A binder for this site on the NlpC/P60 domain-containing protein from Alphaproteobacteria has to satisfy several kinds of chemistry at once. Exposed strands offer backbone groups for hydrogen bonding, while the neighbouring loops and helix mix greasy and aromatic side chains with positively charged arginines. Covering the nonpolar parts without stranding the polar ones is the difficulty.

The target sequence: MNDIADTEWALAQRVVSEALEWVGTPYRHQASRKGVGCDCLGLMRGVWRDLYGAEPEDPGPYSADWTETTGEDRLLQAARRHCREVDIAGLAQGHLILLRWRPHLPAKHVGIMTAGCAFVHAYQGMEVTVSALVPQWRRRIAGVFAFPPLPAA

The starting design, a 67-residue minibinder: GEYGEDEEEYERRLMRAIHELQRAAHRYRSAGELRRELERILDRYRVTPRDQRILIREVMKFWRRNQ

This is the structural model for those sequences.
Amino acid sequence: MNDIADTEWALAQRVVSEALEWVGTPYRHQASRKGVGCDCLGLMRGVWRDLYGAEPEDPGPYSADWTETTGEDRLLQAARRHCREVDIAGLAQGHLILLRWRPHLPAKHVGIMTAGCAFVHAYQGMEVTVSALVPQWRRRIAGVFAFPPLPAA
Amino acid sequence: GEYGEDEEEYERRLMRAIHELQRAAHRYRSAGELRRELERILDRYRVTPRDQRILIREVMKFWRRNQ
């Protein structure tokens, strides 16, 4: 029981450490190369590769998923397939957050929580940066997700 | 609609302002200088007084944690 909590803490620390290494990466649509370019999804995909050695889905399922998401919430659906959804009251560092502009719109932005109520994200017009999770961002959270356990060392 | 369009434009303007606030928080080493810059940005983007108070409070808190 306590080993699970310690493992989750270690995972959170590792996620934060990996995400912070992407800070300063220029924004490039659909890219995922640390220090070279990424968009918000590319940041998450890159951190995932850094943690697990592979992406959560291969490009084939992502290419096919556009037809499955004609109902809108493609990012939320993918996160639910690969991560454990966490209630927003349990929001903590190391969690993946999905954001939407308005409640009726699909989630279109993704970030990774760090310590101090802040998150790492890539936004058009900016490089990957750490931003405060101000209430204006917080109210736009559409979902919170814990990364799956790390592979054995 | 009329209120929907104005609200959407405000929200876009607000998010641009927030990005500039976050950039400023990484550049300044003085609380007074940062607060003045946050106020200047928020005025330029015509952010409401309520949102300005919230944003200044939260960005200054973020900044202090990272000193």

All structures and all effects on binding described here were computed by a structure prediction model, and none was measured at the bench. The binder met the target with its first and third helices. Each mutant was built on the working design, the best so far, and compared with it. Swaps always refer to the binder, and the target's residues are identified as such.

The first mutant carried H19V, in the first helix, where histidine lay against the target's Y123 and M126. Predicted affinity stayed about the same, and the swap was not kept. Valine reached the same residues, suggesting that a small nonpolar group could stand in for the ring here.

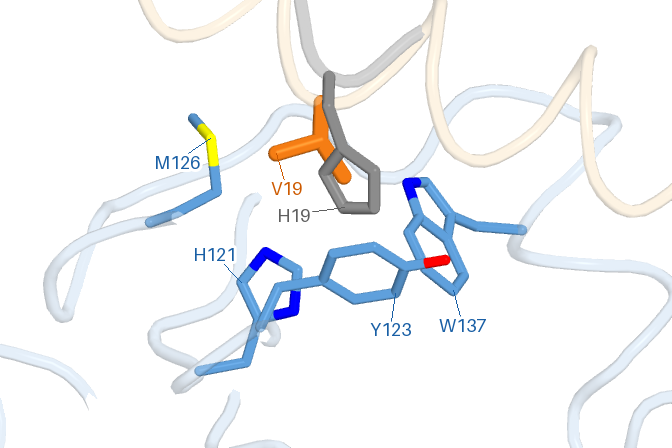
H19V near the target's Y123 and M126, with the old side chain gray, the new one orange and target residues blue. Each close-up shows one of several predicted models, with close polar atoms joined by dashes; the text counts only contacts that most of the models share.

F62Y added a hydroxyl to a third-helix phenylalanine that rested on the target's A118, V130 and A132. The modelled interaction got weaker. Tyrosine kept both alanines but lost V130, perhaps because its longer, polar tip fitted this nonpolar patch less comfortably.

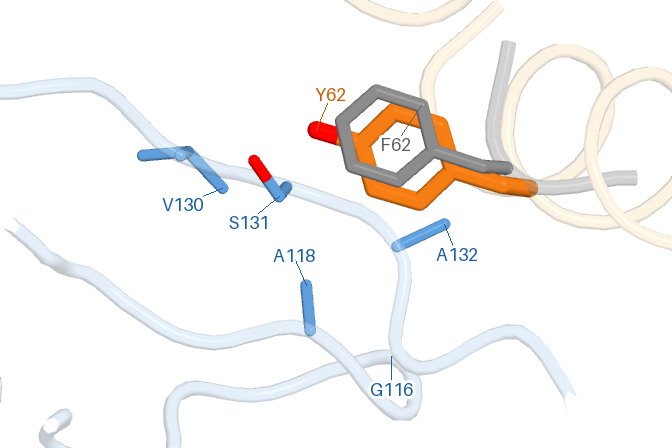
F62Y beside the target's A118, V130 and A132.

R12D reversed the charge of a first-helix residue that only grazed the target's W101. It was predicted to strengthen binding, and this mutant became the working design. The aspartate formed a salt bridge with the target's R102, so a likely repulsion between arginines had become an attraction. The binder's H26 also gained a hydrogen bond to the target's T129, although E11 and M15 came away from the target's W101.

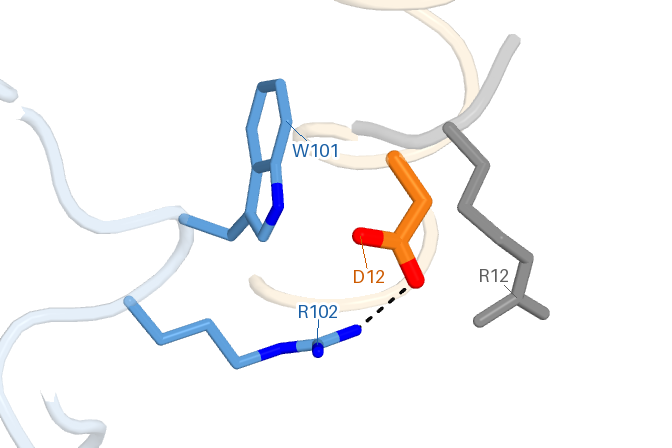
R12D with the target's W101 and R102.

V59A trimmed a third-helix valine that made only glancing contact with the target's V134. Predicted affinity fell sharply. Alanine had no lasting contact, and the pose shifted: D12 lost its salt bridge, and I18 left the target's V134 and Q136. The valine may have supported the binder's own helix packing, which would explain so large an effect from so marginal a contact.

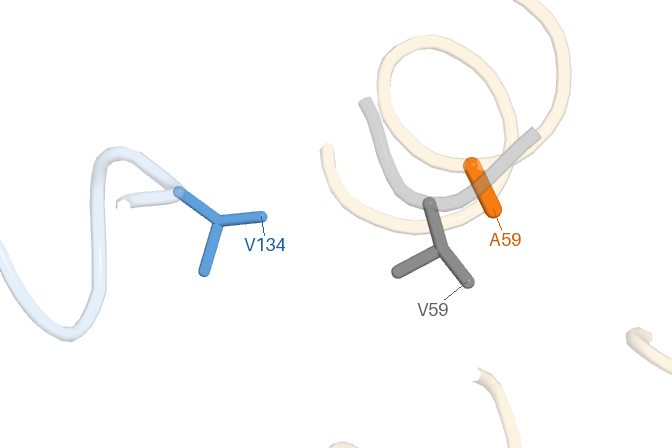
V59A near the target's V134.

In L55I, a third-helix leucine lying on the target's V134 and Q136 was exchanged for its isomer. The modelled interaction became much weaker. Isoleucine kept only Q136, and hydrogen bonds from the binder's H26 and D51 disappeared. Branching closer to the backbone probably left it the wrong shape to reach the target's valine.

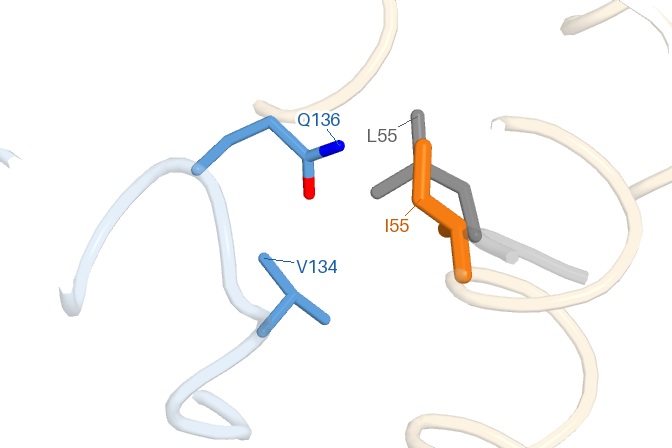
L55I with the target's V134 and Q136.

The next mutant combined H19Q and F62I. In the working design, the histidine touched the target's Y123 and W137, while the phenylalanine covered the target's A118, V130, S131 and A132. Together the swaps were predicted to weaken binding greatly, and the model could not place the binder reliably. Removing a ring from each helix may have cost too much packing, but neither swap could be blamed individually.

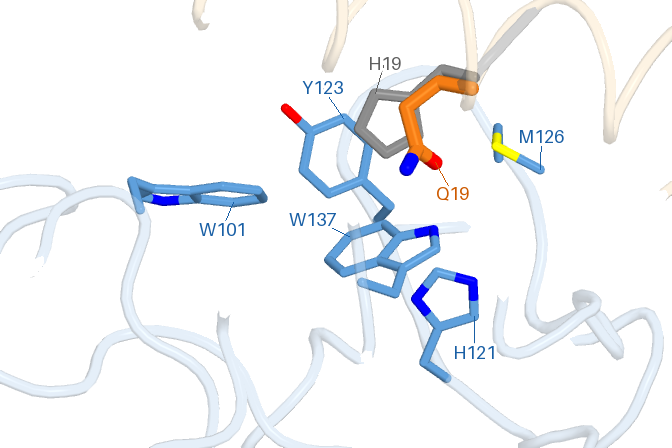
H19Q overlaid on the working design's pose, near the target's Y123, M126 and W137.

E11T removed a first-helix glutamate that formed salt bridges with the target's R139 and R140. Predicted affinity fell. Threonine hydrogen-bonded to R140 and touched the target's W101, but the pose moved and D12 parted from the target's R102. A short, neutral side chain was apparently a poor substitute for an acid beside these arginines.

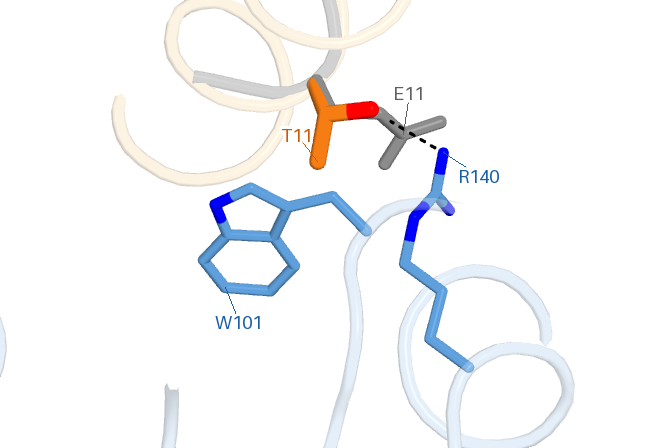
E11T near the target's W101 and R140, with the earlier binder overlaid on the mutant's pose.

F62Y then appeared alongside R57D, both in the third helix. The phenylalanine sat on the target's A118 and V130 through A132, whereas the arginine had no persistent partner on the target. The pair weakened the modelled interaction. Aspartate likewise made no steady contact, and tyrosine lost the target's S131. This agreed with the earlier F62Y result, though R57D might also have contributed.

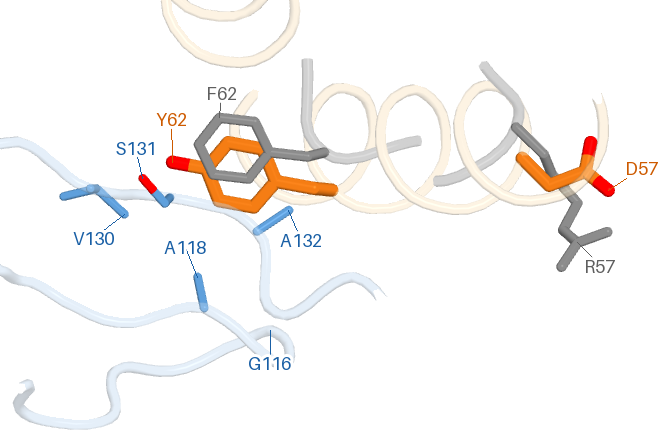
F62Y and R57D, with the target's A118, V130, S131 and A132.

Q22Y put a large ring in the first helix, where glutamine lay against the target's S131 and hydrogen-bonded to the backbone of its A132. Predicted affinity dropped steeply, and no dependable pose emerged. Tyrosine was plausibly too bulky for a position so close to the target's strand.

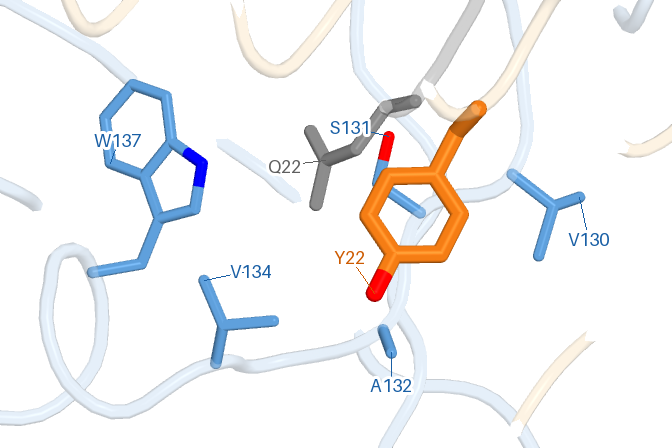
Q22Y near the target's S131, A132 and W137.

E58K and R65E reversed two charges in the third helix. The glutamate had brushed the target's A132, V134 and P135, and the arginine had hydrogen-bonded to the backbone of the target's G116. The modelled interaction got stronger, and both swaps entered the working design. Lysine settled against P135, while the new glutamate hardly reached G116, and the binder's D51 and L55 lost their contacts with the target's Q136. Lysine's long hydrocarbon stem may have suited the proline, but the contacts did not clearly explain the gain, and the credit belonged to the pair.

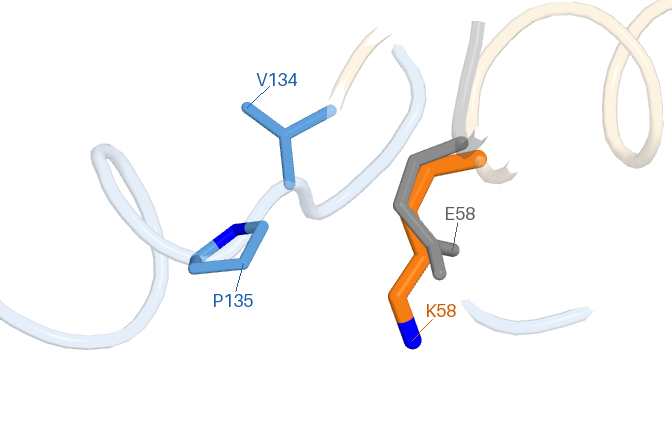
E58K beside the target's V134 and P135.

M15F and R23I came together in the first helix. The methionine nestled among the target's W101, Q136, W137 and R140, and the arginine leaned on the target's M126. This mutant was predicted to bind far more weakly. Phenylalanine traded Q136 for the target's Y123, isoleucine kept M126, and the binder's Q22 lost its hydrogen bonds to the target's A132 and W137. A rigid ring may have nudged the helix out of place, though its effect could not be separated from that of R23I.

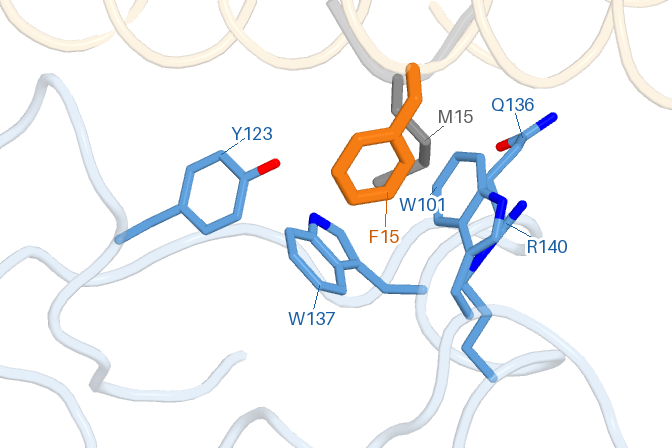
M15F among the target's W101, Y123, Q136, W137 and R140.

K58V shortened the recently introduced lysine, which rested on the target's P135. Predicted affinity went down. Valine touched the target's V134 instead, and the return of contacts from D51 and L55 to the target's Q136 did not compensate. Lysine's reach or positive charge seemed to matter, although valine is also less favourable in a helix.

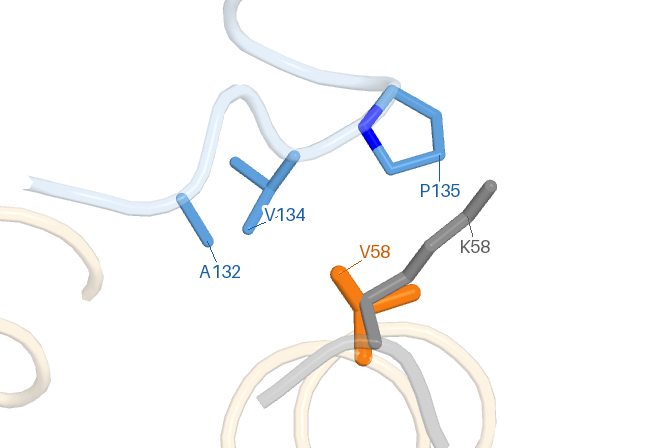
K58V near the target's A132, V134 and P135.

F62W enlarged the ring covering the target's A118, V130, S131 and A132. The swap was predicted to weaken binding. Tryptophan retained only V130 and A132. Together with the tyrosine results, this suggested a patch that matched phenylalanine and gained nothing from a larger or more polar ring.

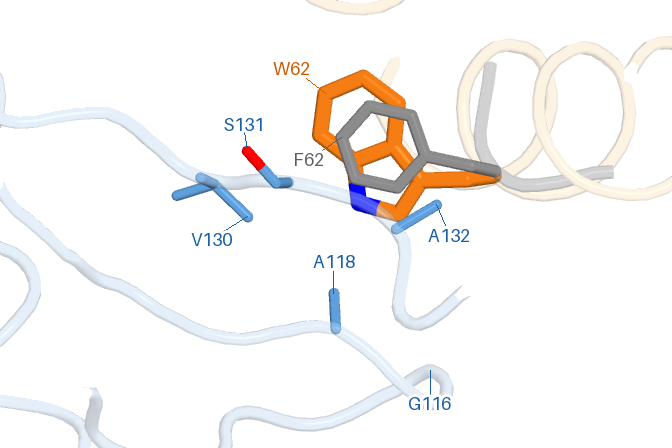
F62W with the target's A118, V130, S131 and A132.

Q22L replaced a glutamine that by now hydrogen-bonded to the target's S131, W137 and A132 backbone. The modelled interaction weakened drastically, leaving no trustworthy pose. Leucine is about as large as glutamine but cannot hydrogen-bond through its side chain, so it may have crowded polar groups it could not satisfy.

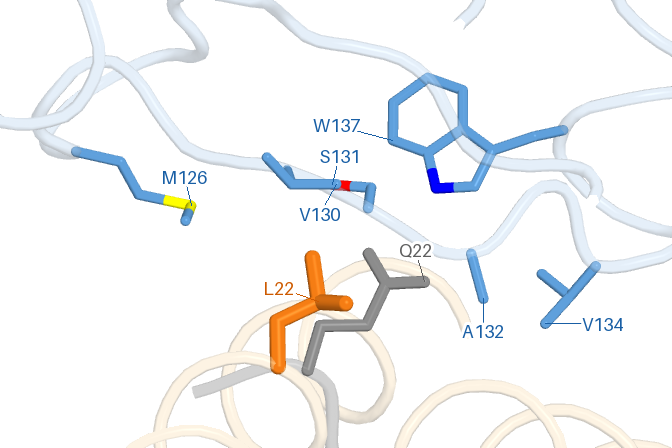
Q22L near the target's S131, A132 and W137.

Q22T changed the same glutamine, with the same hydrogen bonds at stake. Predicted affinity rose, and this mutant became the working design. Threonine simply sat against the target's S131, while the binder's H26 gained packing against the target's V130. Glutamine's hydrogen bonds were therefore dispensable. A small polar residue probably let the helix settle against the strand in a way that tyrosine and leucine could not.

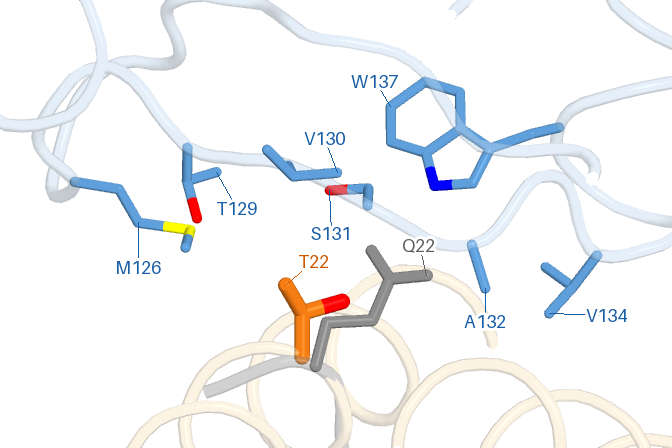
Q22T beside the target's V130, S131 and A132.

S30R lengthened a binder loop residue that had no regular contact with the target. Predicted affinity was essentially unchanged, and serine stayed. Arginine found no partner either, as might be expected away from the interface.

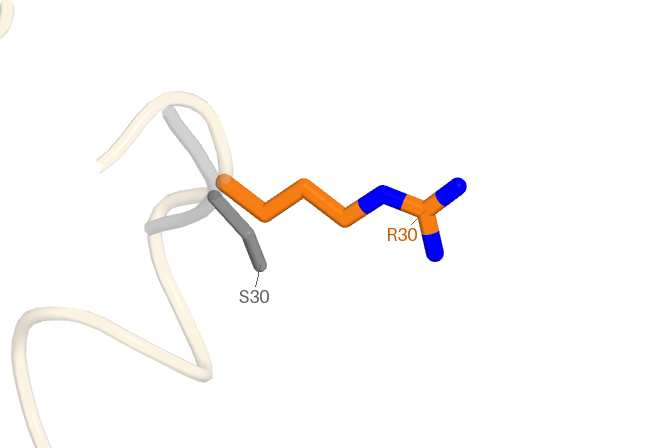
S30R, with no target residue close enough to be drawn.

D51L made a third-helix aspartate nonpolar at a point where it only skimmed the target's Q136. The modelled interaction got weaker. Leucine scarcely touched Q136 either, so the contacts did not account for the loss. An acid near the start of a helix often stabilises it, which might have mattered here.

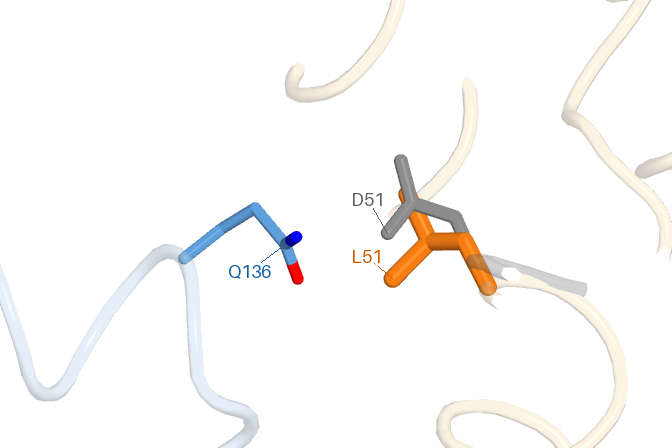
D51L near the target's Q136.

H26G deleted a first-helix side chain that hydrogen-bonded to the target's T129 and V130 backbone and also lay against V130. It was predicted to weaken binding. Glycine kept none of these contacts, and a new one between the binder's T22 and the target's M126 did not make up for them. Losing the grip on the strand was the likely cause, perhaps compounded by glycine's tendency to loosen helices.

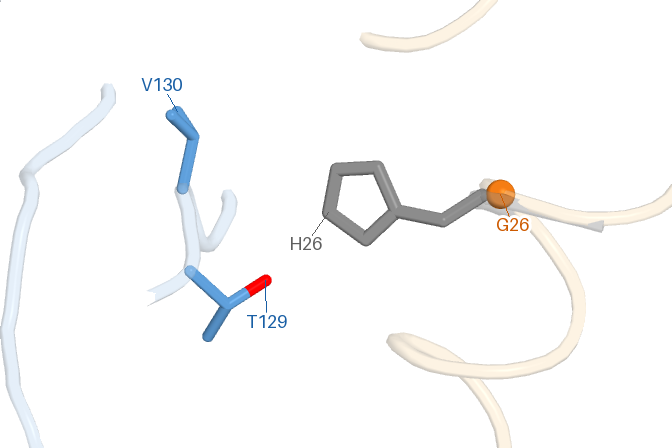
H26G with the target's T129 and V130.

The best design overall was the Q22T mutant, which also carried R12D, E58K and R65E. Its interface was confidently modelled, and its predicted affinity was far above that of the starting design.

Its sequence: GEYGEDEEEYEDRLMRAIHELTRAAHRYRSAGELRRELERILDRYRVTPRDQRILIRKVMKFWRENQ

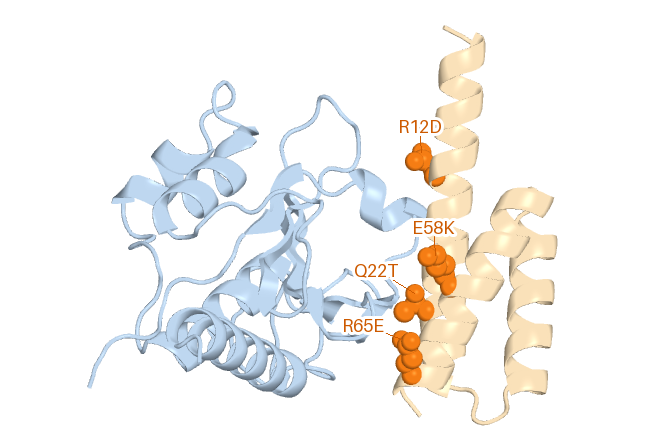
The final complex, with the target pale blue, the binder pale orange and side chains that differ from the start shown as orange spheres.

Taken together, the predictions favoured acids at binder positions 11 and 12, facing the target's R139, R140 and R102. Along the target's strand, they favoured a small polar threonine at 22, a hydrogen-bonding histidine at 26 and phenylalanine at 62. The binder's M15, I18, I54 and L55 supplied nonpolar packing around the target's W101 and its stretch from V134 to W137, though I18 and I54 were never varied. Lysine at 58, introduced with glutamate at 65, was preferred to valine, and V59 and D51 were worth keeping despite their faint contacts. Position 19 tolerated valine, and position 30 tolerated arginine.

The changes to avoid, on these predictions, were tyrosine or leucine at 22, bigger or more polar rings at 62, isoleucine at 55, alanine at 59, and loss of the acid at 11 or the histidine at 26. The modelled site favoured complementary charge and closely fitting side chains over added bulk.